# Fitting a helical minibinder to a RidA family protein

This site on a RidA family protein from Gammaproteobacteria poses a mixed chemical problem. Prolines, leucines and a phenylalanine lie among charged side chains and exposed loop backbone, so a binder has to cover nonpolar surface while accommodating the polar groups around it.

Target sequence: MVASADDGMQNADSRLITHQTIHQENDAMSEMTRITMPHSAPLYDQLGIVEAIKADNLVFLSGQAGMNDRFEPLPTYEEQCRATFENMKNVLAEAGGTDADIVQIIAYLVDVPTAEEFSGRVMTAFQYFREILPGCRTTSTAIGVTKLAVPGMMLEVQALAIVGG

Starting binder, 79 residues: SSMSPEEKEQQKEKIAGIKFSLKLLDAQIKQLKKQLRRAKESGDGGNEEEIAELEAMLERAERYYQEVKEELKEEEAKQ

This is the structural model for those sequences.
């Protein structure tokens, strides 16, 4: 045992102890990695956000959207859908995951005048989801919102994954 | 032009989006310049690869800013 009064190093080499199993007796720290992508990292760093965080095998993805590398929303809903899920696939791969690892998605769609049009947009988003992430079998929510963060964004999707391993 | 109220609102939103993209690129450029300055100030020659990467990213971001600025000019000219 080391006197904590000196914060013990004392003797880092003089005794102890002990243990070197001491790390096993301390808490088990979760390993956490912040995932960045080169095109967004400087902006995101200024804002205090990252593309994803991997904590052990859990991966929390920031919302993905269909913007180009100039931070411009793509001009059509279909282009935004495709880019959203391609971006999600790329961020997940950077975290060491695959589409099979996704366990939850929440899709935020900017509202439209009629329920029929809204339902059509939801179905279109899932068609691109199935095309780009075909191994995914996930829990899902799709919800209408009045606005998203960037003017012109029509869709944003957040995800949670559990990387096997 | 005899744009409908809906078309005028769509153009207004498009211009707002382009202006917002310029703000994001400007923020990115400012952060890259800060990172580059810090890398050069601490430079003892051991971080040359970091400096080169930051310079390349800054050049790309500045090019993107000019491209989007031209896009804004073109879109505003449609009014």
């Amino acid at each position: 045992m080391v006197a904590s009064a000196d914060d013990g190093m004392q003797n880092a080499d003089s005794r102890l102890i002990t243990h070197q199993t001491i790390h096993q007796e301390n808490d088990a720290m979760s390993e956490m990695t912040r995932i960045t992508m080169p095109h967004s990292a400087p902006l995101y760093d200024q804002l205090g956000i990252v593309e994803a965080i991997k904590a052990d095998n859990l991966v929390f993805l920031s919302g993905q959207a269909g913007m180009n590398d100039r931070f411009e929303p793509l001009p059509t809903y279909e282009e935004q859908c495709r880019a959203t899920f391609e971006n999600m696939k790329n961020v997940l791969a950077e975290a060491g995951g695959t589409d099979a690892d996704i366990v939850q998605i929440i899709a935020y769609l900017v509202d439209v005048p009629t329920a029929e049009e809204f339902s059509g947009r939801v179905m279109t988003a899932f068609q691109y989801f199935r095309e780009i992430l075909p191994g995914c079998r996930t829990t899902s929510t799709a919800i209408g919102v009045t606005k998203l963060a960037v003017p012109g964004m029509m869709l944003e999707v957040q995800a949670l994954a559990i990387v096997g391993g | 032009s005899s744009m409908s109220p809906e078309e005028k609102e769509q153009q207004k939103e498009k211009i707002a989006g382009i202006k917002f993209s310029l703000k994001l690129l400007d923020a990115q450029i400012k952060q890259l310049k800060k990172q580059l300055r810090r890398a050069k100030e601490s430079g003892d020659g051991g971080n040359e690869e970091e400096i080169a990467e930051l310079e390349a990213m800054l050049e790309r971001a500045e090019r993107y800013y000019q491209e989007v600025k031209e896009e804004l000019k073109e879109e505003e000219a449609k009014q």

All structures and outcomes here were computed, and none was tested in the laboratory.

In the starting model, binder helix 1 stretched from the target's P151 loop, past F71, to the target helix bearing P42 and L43. Binder helix 2 mainly met the target loop from D69 to E72. Each design was compared with its parent sequence, the best binder up to that point.

## 1. Q35R

Binder Q35, on helix 1, only grazed target D45. With arginine in its place, predicted affinity fell below that of the parent sequence.

R35 formed a salt bridge with D45, while binder E13 lost its hydrogen bond to the backbone of target G152. These contacts did not clearly explain the decline, but an added salt bridge was evidently no guarantee of improvement. The mutation was dropped.

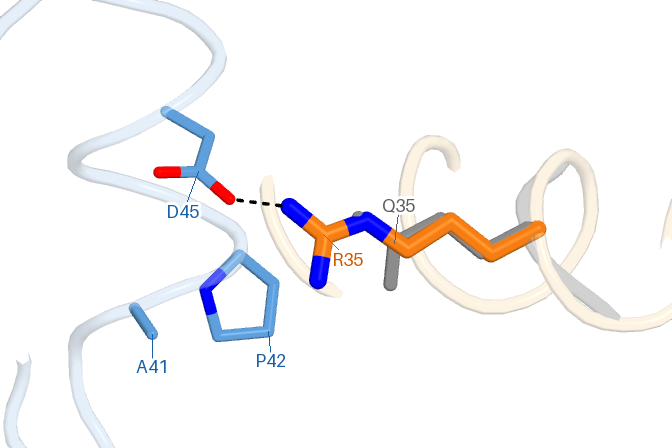
Q35R near target A41, P42 and D45, with the old binder laid onto the new pose (old side chain gray, new one orange, target residues blue). Each close-up shows one of several predicted models, with close polar atoms joined by dashes; the text goes by what most predictions agree on, which may be fewer bonds.

## 2. E13Q, L24F, Q28G and V68I

Binder E13 and Q28 hydrogen-bonded to the target backbone at G152 and H39, respectively. Binder L24 and Q28 both lay against target L43 and F71, Q28 also met P42, and binder V68 touched target R70 and E72. The variant's computed affinity was far lower, and it was discarded.

No reliable pose emerged. Glycine may have removed packing and weakened the helix, or phenylalanine may have crowded the interface, but the effects could not be separated.

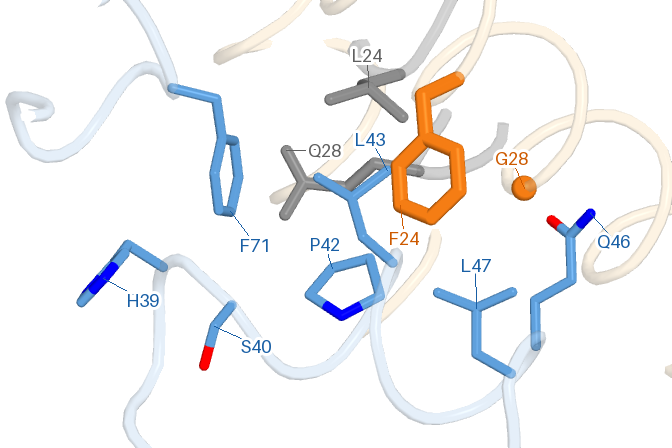
Q28G and L24F with target H39, P42, L43, Q46 and F71.

## 3. A16I, F20W, L24A and E67D

Binder A16 touched target P151, F20 covered V150 and P151, L24 met L43 and F71, and E67 made a salt bridge with R70. Together, these mutations were predicted to give a much looser binder, so the parent sequence stayed.

I16 kept its contact, W20 now met target F71 and V150, A24 still reached L43 and F71, and D67 lost the salt bridge. Elsewhere, binder S21 gained a hydrogen bond, while E13, Q28 and Q31 lost contacts. Shortening residues 24 and 67 plausibly contributed.

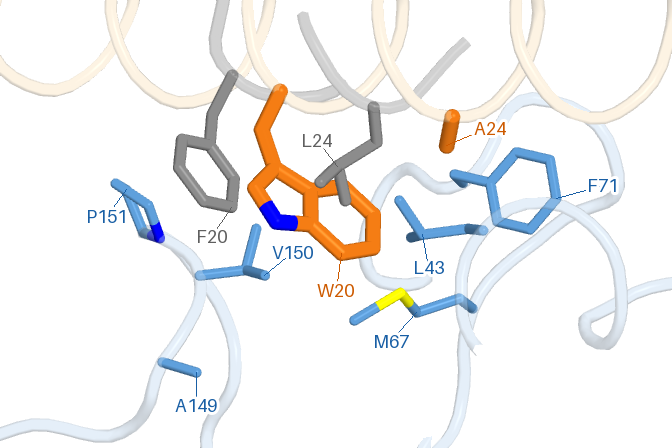
F20W and L24A with target L43, F71, V150 and P151.

## 4. E13K

Consider E13K, which reversed the charge of the helix 1 residue bonded to the backbone of target G152. Modelled affinity dropped sharply, and glutamate was retained.

The binder could not be placed with confidence. Lysine cannot accept a hydrogen bond as glutamate does, but the charge reversal itself may have mattered more than that bond.

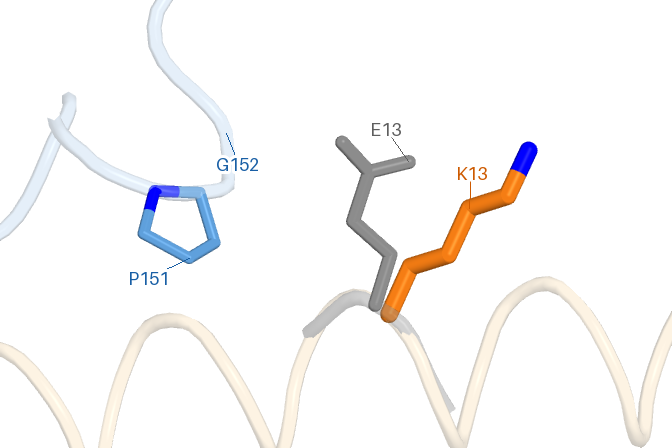
E13K near target P151 and G152, with the variant laid onto the parent's pose.

## 5. L25F

Binder L25, on helix 1, rested against target R70 and F71. For the phenylalanine variant, predicted affinity was far below the parent's, and leucine stayed.

There was no trustworthy complex to inspect. Both residues are hydrophobic, so shape was the likelier problem: a broad, rigid ring may not fit where leucine met the loop.

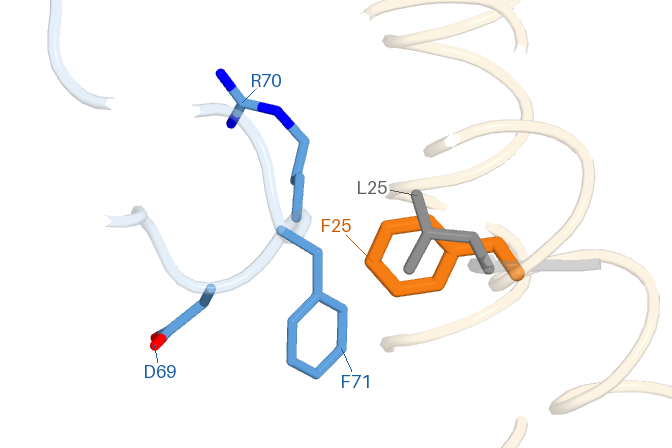
L25F beside target D69, R70 and F71.

## 6. E13H, L24D, Q35K and Y64M

Binder E13 bonded to target G152, L24 contacted L43 and F71, Q35 brushed D45, and Y64 lay along D69 and R70. This combination was expected to bind much more loosely and was set aside.

Its pose was uncertain. L24D was a reasonable suspect, because burying a carboxylate against nonpolar side chains costs hydration, although it was never tested alone.

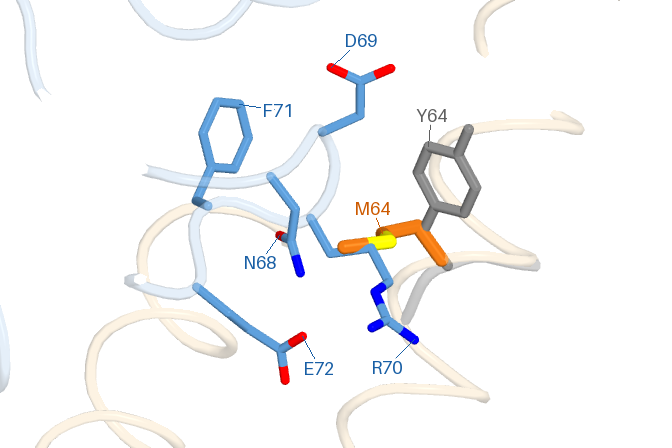
Y64M near target D69, R70 and F71, with the variant laid onto the parent's pose.

## 7. S21K

Binder S21, on helix 1, hydrogen-bonded to the backbone of target F71. Lysine here greatly lowered the computed affinity and was not kept.

The prediction settled on no convincing arrangement. Serine sat close to the target's main chain, where there was probably little room for a long, charged side chain.

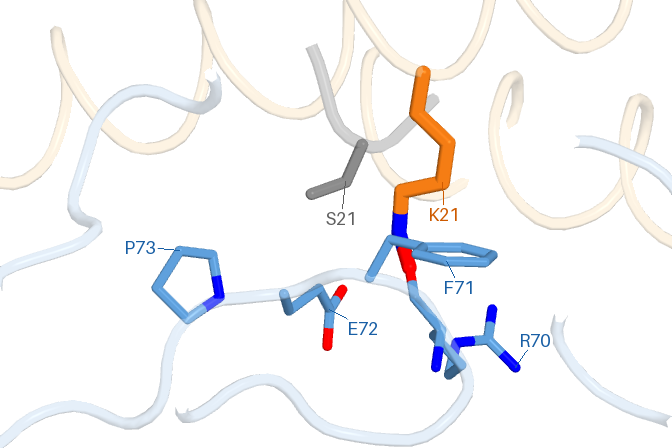
S21K beside target R70, F71, E72 and P73.

## 8. Q31G

Binder Q31, on helix 1, leaned on target P42 and Q46. The glycine variant had higher predicted affinity and became the parent sequence.

G31 made little contact itself. However, binder Q28 gained a further hydrogen bond to target H39, and binder M57 reached target P38. The bond from binder E13 to G152 disappeared, as did packing of binder A16 on P151 and Q28 on L43. Glycine usually destabilizes helices, so the gain suggested that removing bulk let the binder settle differently against the target helix.

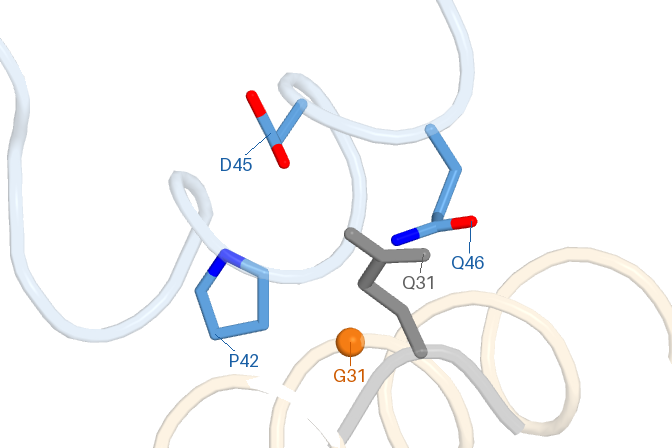
Q31G opposite target P42, D45 and Q46.

## 9. F20S, A27L, Q35R and Y64N

Binder F20 covered target V150 and P151, while A27 scarcely reached P42, L43 and Q46. Binder Q35 now touched target P42, and Y64 met D69 and R70. These mutations gave a binder predicted to be tighter, and all were carried forward with G31.

L27 packed against target L43, Q46 and L47. R35 touched A41 and formed a salt bridge with D45, N64 bonded to the D69 backbone while touching R70, and S20 retained contact with P151. Binder S21 switched its backbone partner from F71 to R70.

Fuller hydrophobic coverage by L27 was an attractive explanation, but no mutation could be credited individually. Q35R had been unfavorable alone, so either its context mattered or the others outweighed it.

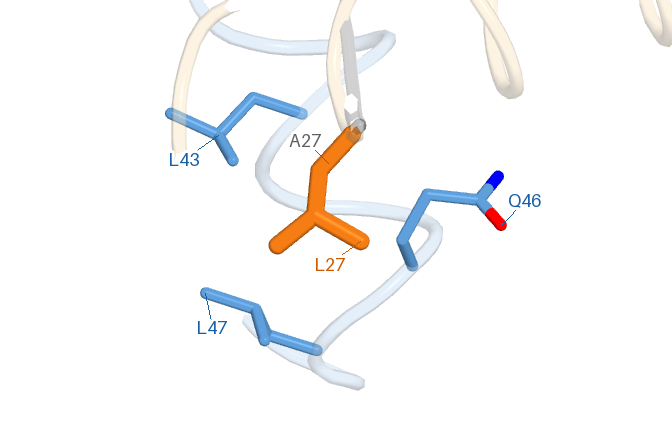
A27L with target L43, Q46 and L47.

## 10. A16Y, G31Y, M57S and V68N

Binder A16 skimmed target P151, and G31 skimmed P42 and Q46. On helix 2, M57 touched target P38 and V68 touched R70. Mutating them together lowered predicted affinity steeply, leaving the parent sequence unchanged.

No dependable pose was found. Tyrosine at 31 may have filled the clearance that glycine had opened, though the other mutations could also have hurt.

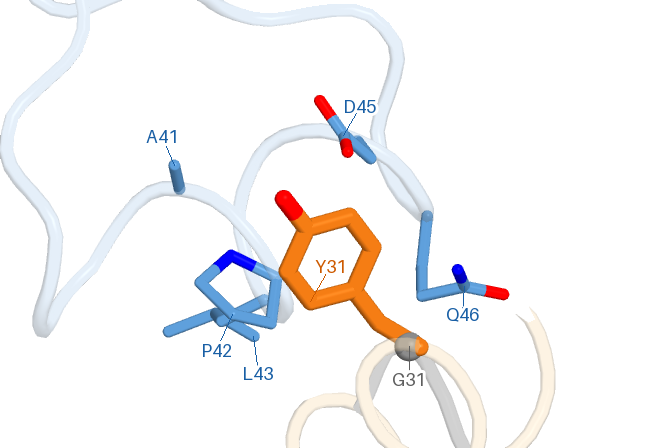
G31Y near target P42, L43, D45 and Q46, with the variant laid onto the parent's pose.

## 11. K8R, S21A, R60K and N64Y

Binder K8 had no consistent target contact, and R60 hardly reached target D69. Binder S21 and N64 bonded to the backbones of target R70 and D69, respectively. The variant's computed affinity was similar to that of the parent sequence, which was retained.

R8 and K60 remained peripheral, A21 only brushed the loop, and Y64 lay against D69 and R70. Tyrosine's packing may have substituted for asparagine's hydrogen bond.

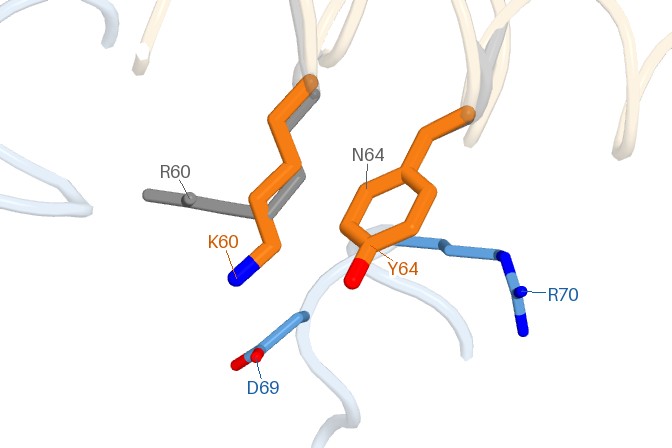
N64Y and R60K beside target D69 and R70.

## 12. G17L, L25E, R35I and N64W

Binder G17 grazed target P151, and L25 contacted R70 and F71. Binder R35 engaged target A41 and D45, while N64 engaged D69 and R70. The mutations were predicted to loosen binding greatly and were discarded.

Without a credible pose, the cause remained open. Glutamate at 25 would put charge beside the ring of target F71, and isoleucine at 35 could not preserve the salt bridge.

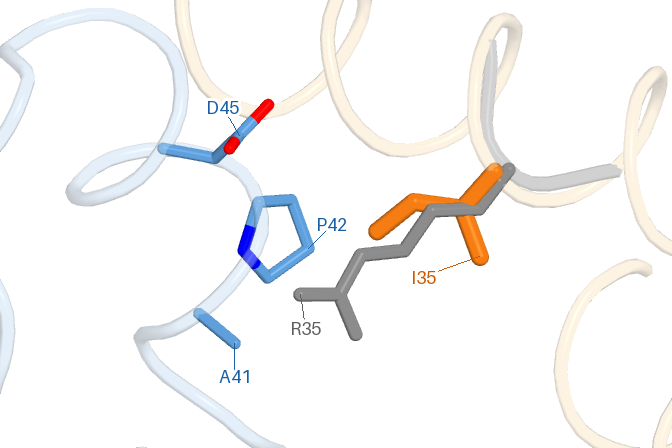
R35I with target A41, P42 and D45.

## 13. S21A

Consider S21A alone, which removed the binder hydroxyl at the position bonded to the backbone of target R70. Predicted affinity was essentially unchanged, and serine stayed.

A21 made only glancing contact with target R70, F71 and E72. Read alongside S21K, this suggested that small size mattered more here than hydrogen bonding.

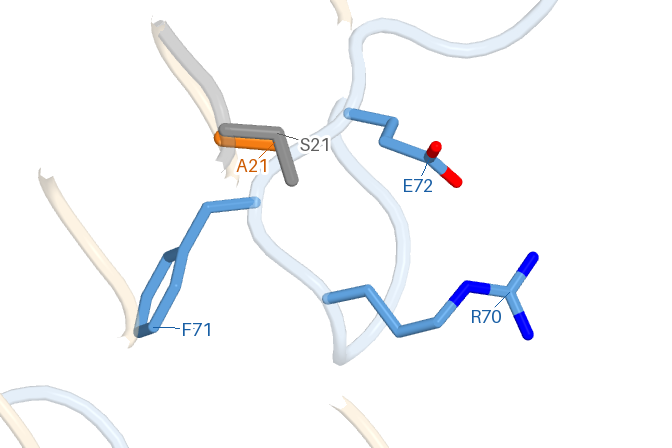
S21A beside target R70, F71 and E72.

## 14. M57Q

Binder M57, on helix 2, rested on target P38. The glutamine variant showed about the same modelled affinity and was not adopted.

Q57 scarcely reached P38, and binder S21 gained a bond to the backbone of target F71. The methionine contact apparently contributed little, or its loss was offset.

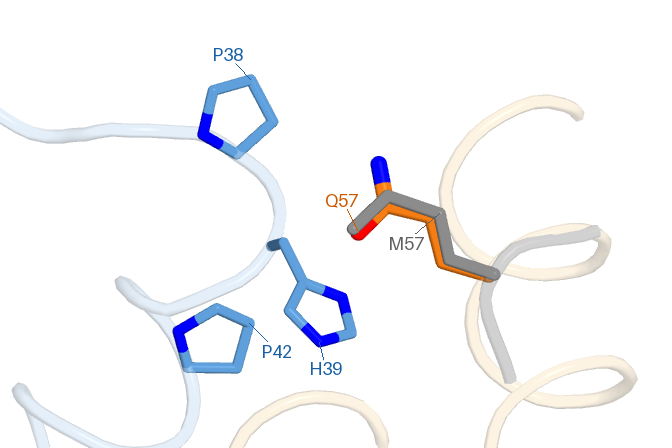
M57Q near target P38, H39 and P42.

## 15. L32K

Binder L32, on helix 1, sat against target P42. Lysine was predicted to make a far looser binder, so leucine remained.

K32 still contacted P42, but binder N64 lost its bond to target D69, and binder S21 switched from the R70 backbone to that of F71. Lysine's methylenes can touch a proline ring, yet its charge and flexibility probably made it a poor replacement for leucine.

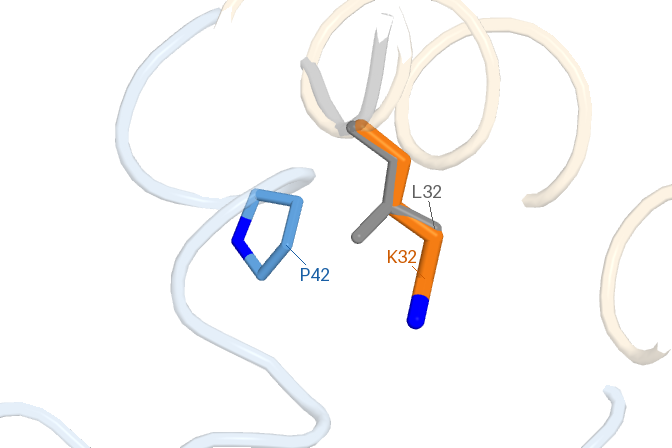
L32K beside target P42.

## 16. E67Q

Binder E67, on helix 2, by now made only marginal contact with target R70. Replacing it with glutamine neither raised nor lowered the expected affinity appreciably, and the parent sequence stood.

Q67 packed against R70, while binder S21 moved its backbone bond from target R70 to F71. With the starting salt bridge already absent, the negative charge appeared dispensable.

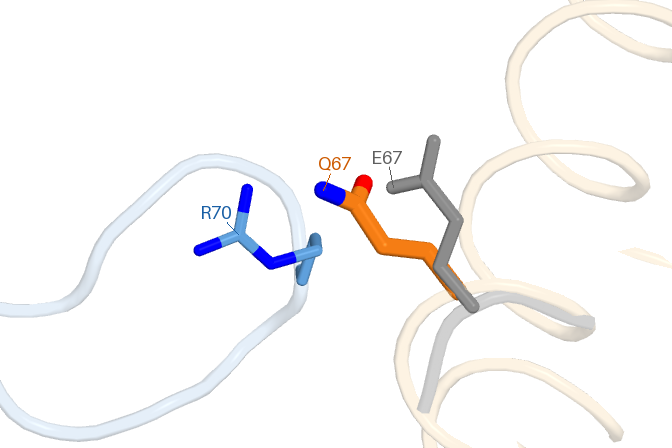
E67Q beside target R70.

## 17. S21N, L25M, L32K and M57N

Binder S21 bonded to the backbone of target R70, L25 touched R70 and F71, L32 touched P42, and M57 touched P38. This variant's predicted affinity was much lower, and it was rejected.

Its placement was too uncertain to assign contacts. L32K had been very damaging alone and may have sufficed, leaving the other mutations hard to judge.

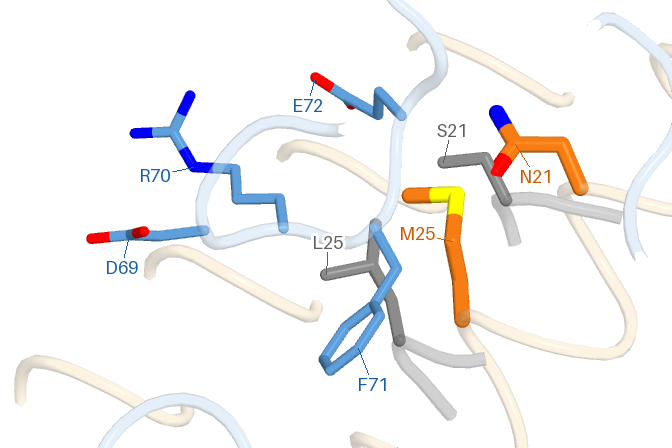
L25M and S21N with target D69, R70, F71 and E72.

## What this target wants from a binder

The best design was design 9, which carried F20S, A27L, Q31G, Q35R and Y64N. It had a confidently modelled interface and was predicted to bind far better than the start.

Final sequence: SSMSPEEKEQQKEKIAGIKSSLKLLDLQIKGLKKRLRRAKESGDGGNEEEIAELEAMLERAERNYQEVKEELKEEEAKQ

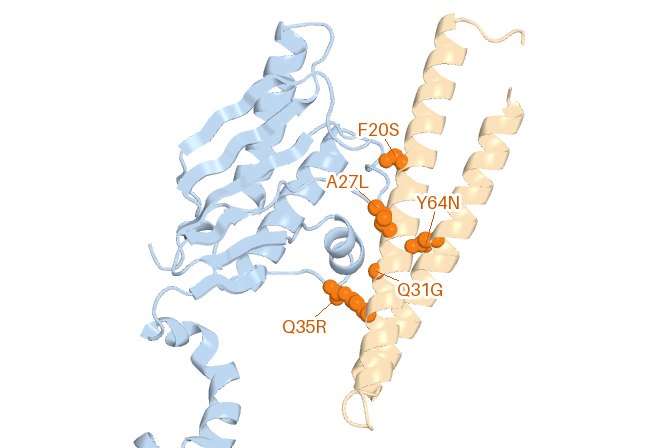
The final complex, with the target pale blue, the binder pale orange and side chains that differ from the start as orange spheres.

The predictions favored an interface carried by leucines on binder helix 1: L24 against target L43 and F71, L25 against R70 and F71, L27 against L43, Q46 and L47, and L32 against P42. Single mutations supported L25 and L32 most directly. Evidence for L24, L27 and the binder's Q28, which hydrogen-bonded to target H39, came from contacts and grouped mutations.

They also favored small binder residues at close approaches, namely glycine at 31 and serine or alanine at 21. Polar contacts were less decisive. Binder R35 paired with target D45 but had not helped alone, position 64 appeared to accept asparagine or tyrosine, and positions 57 and 67 tolerated glutamine.

The clearest things to avoid, according to the predictions, were lysine at binder positions 13, 21 or 32 and phenylalanine at 25. Grouped mutations also cautioned, less directly, against acidic residues at 24 or 25 and a bulky ring at 31.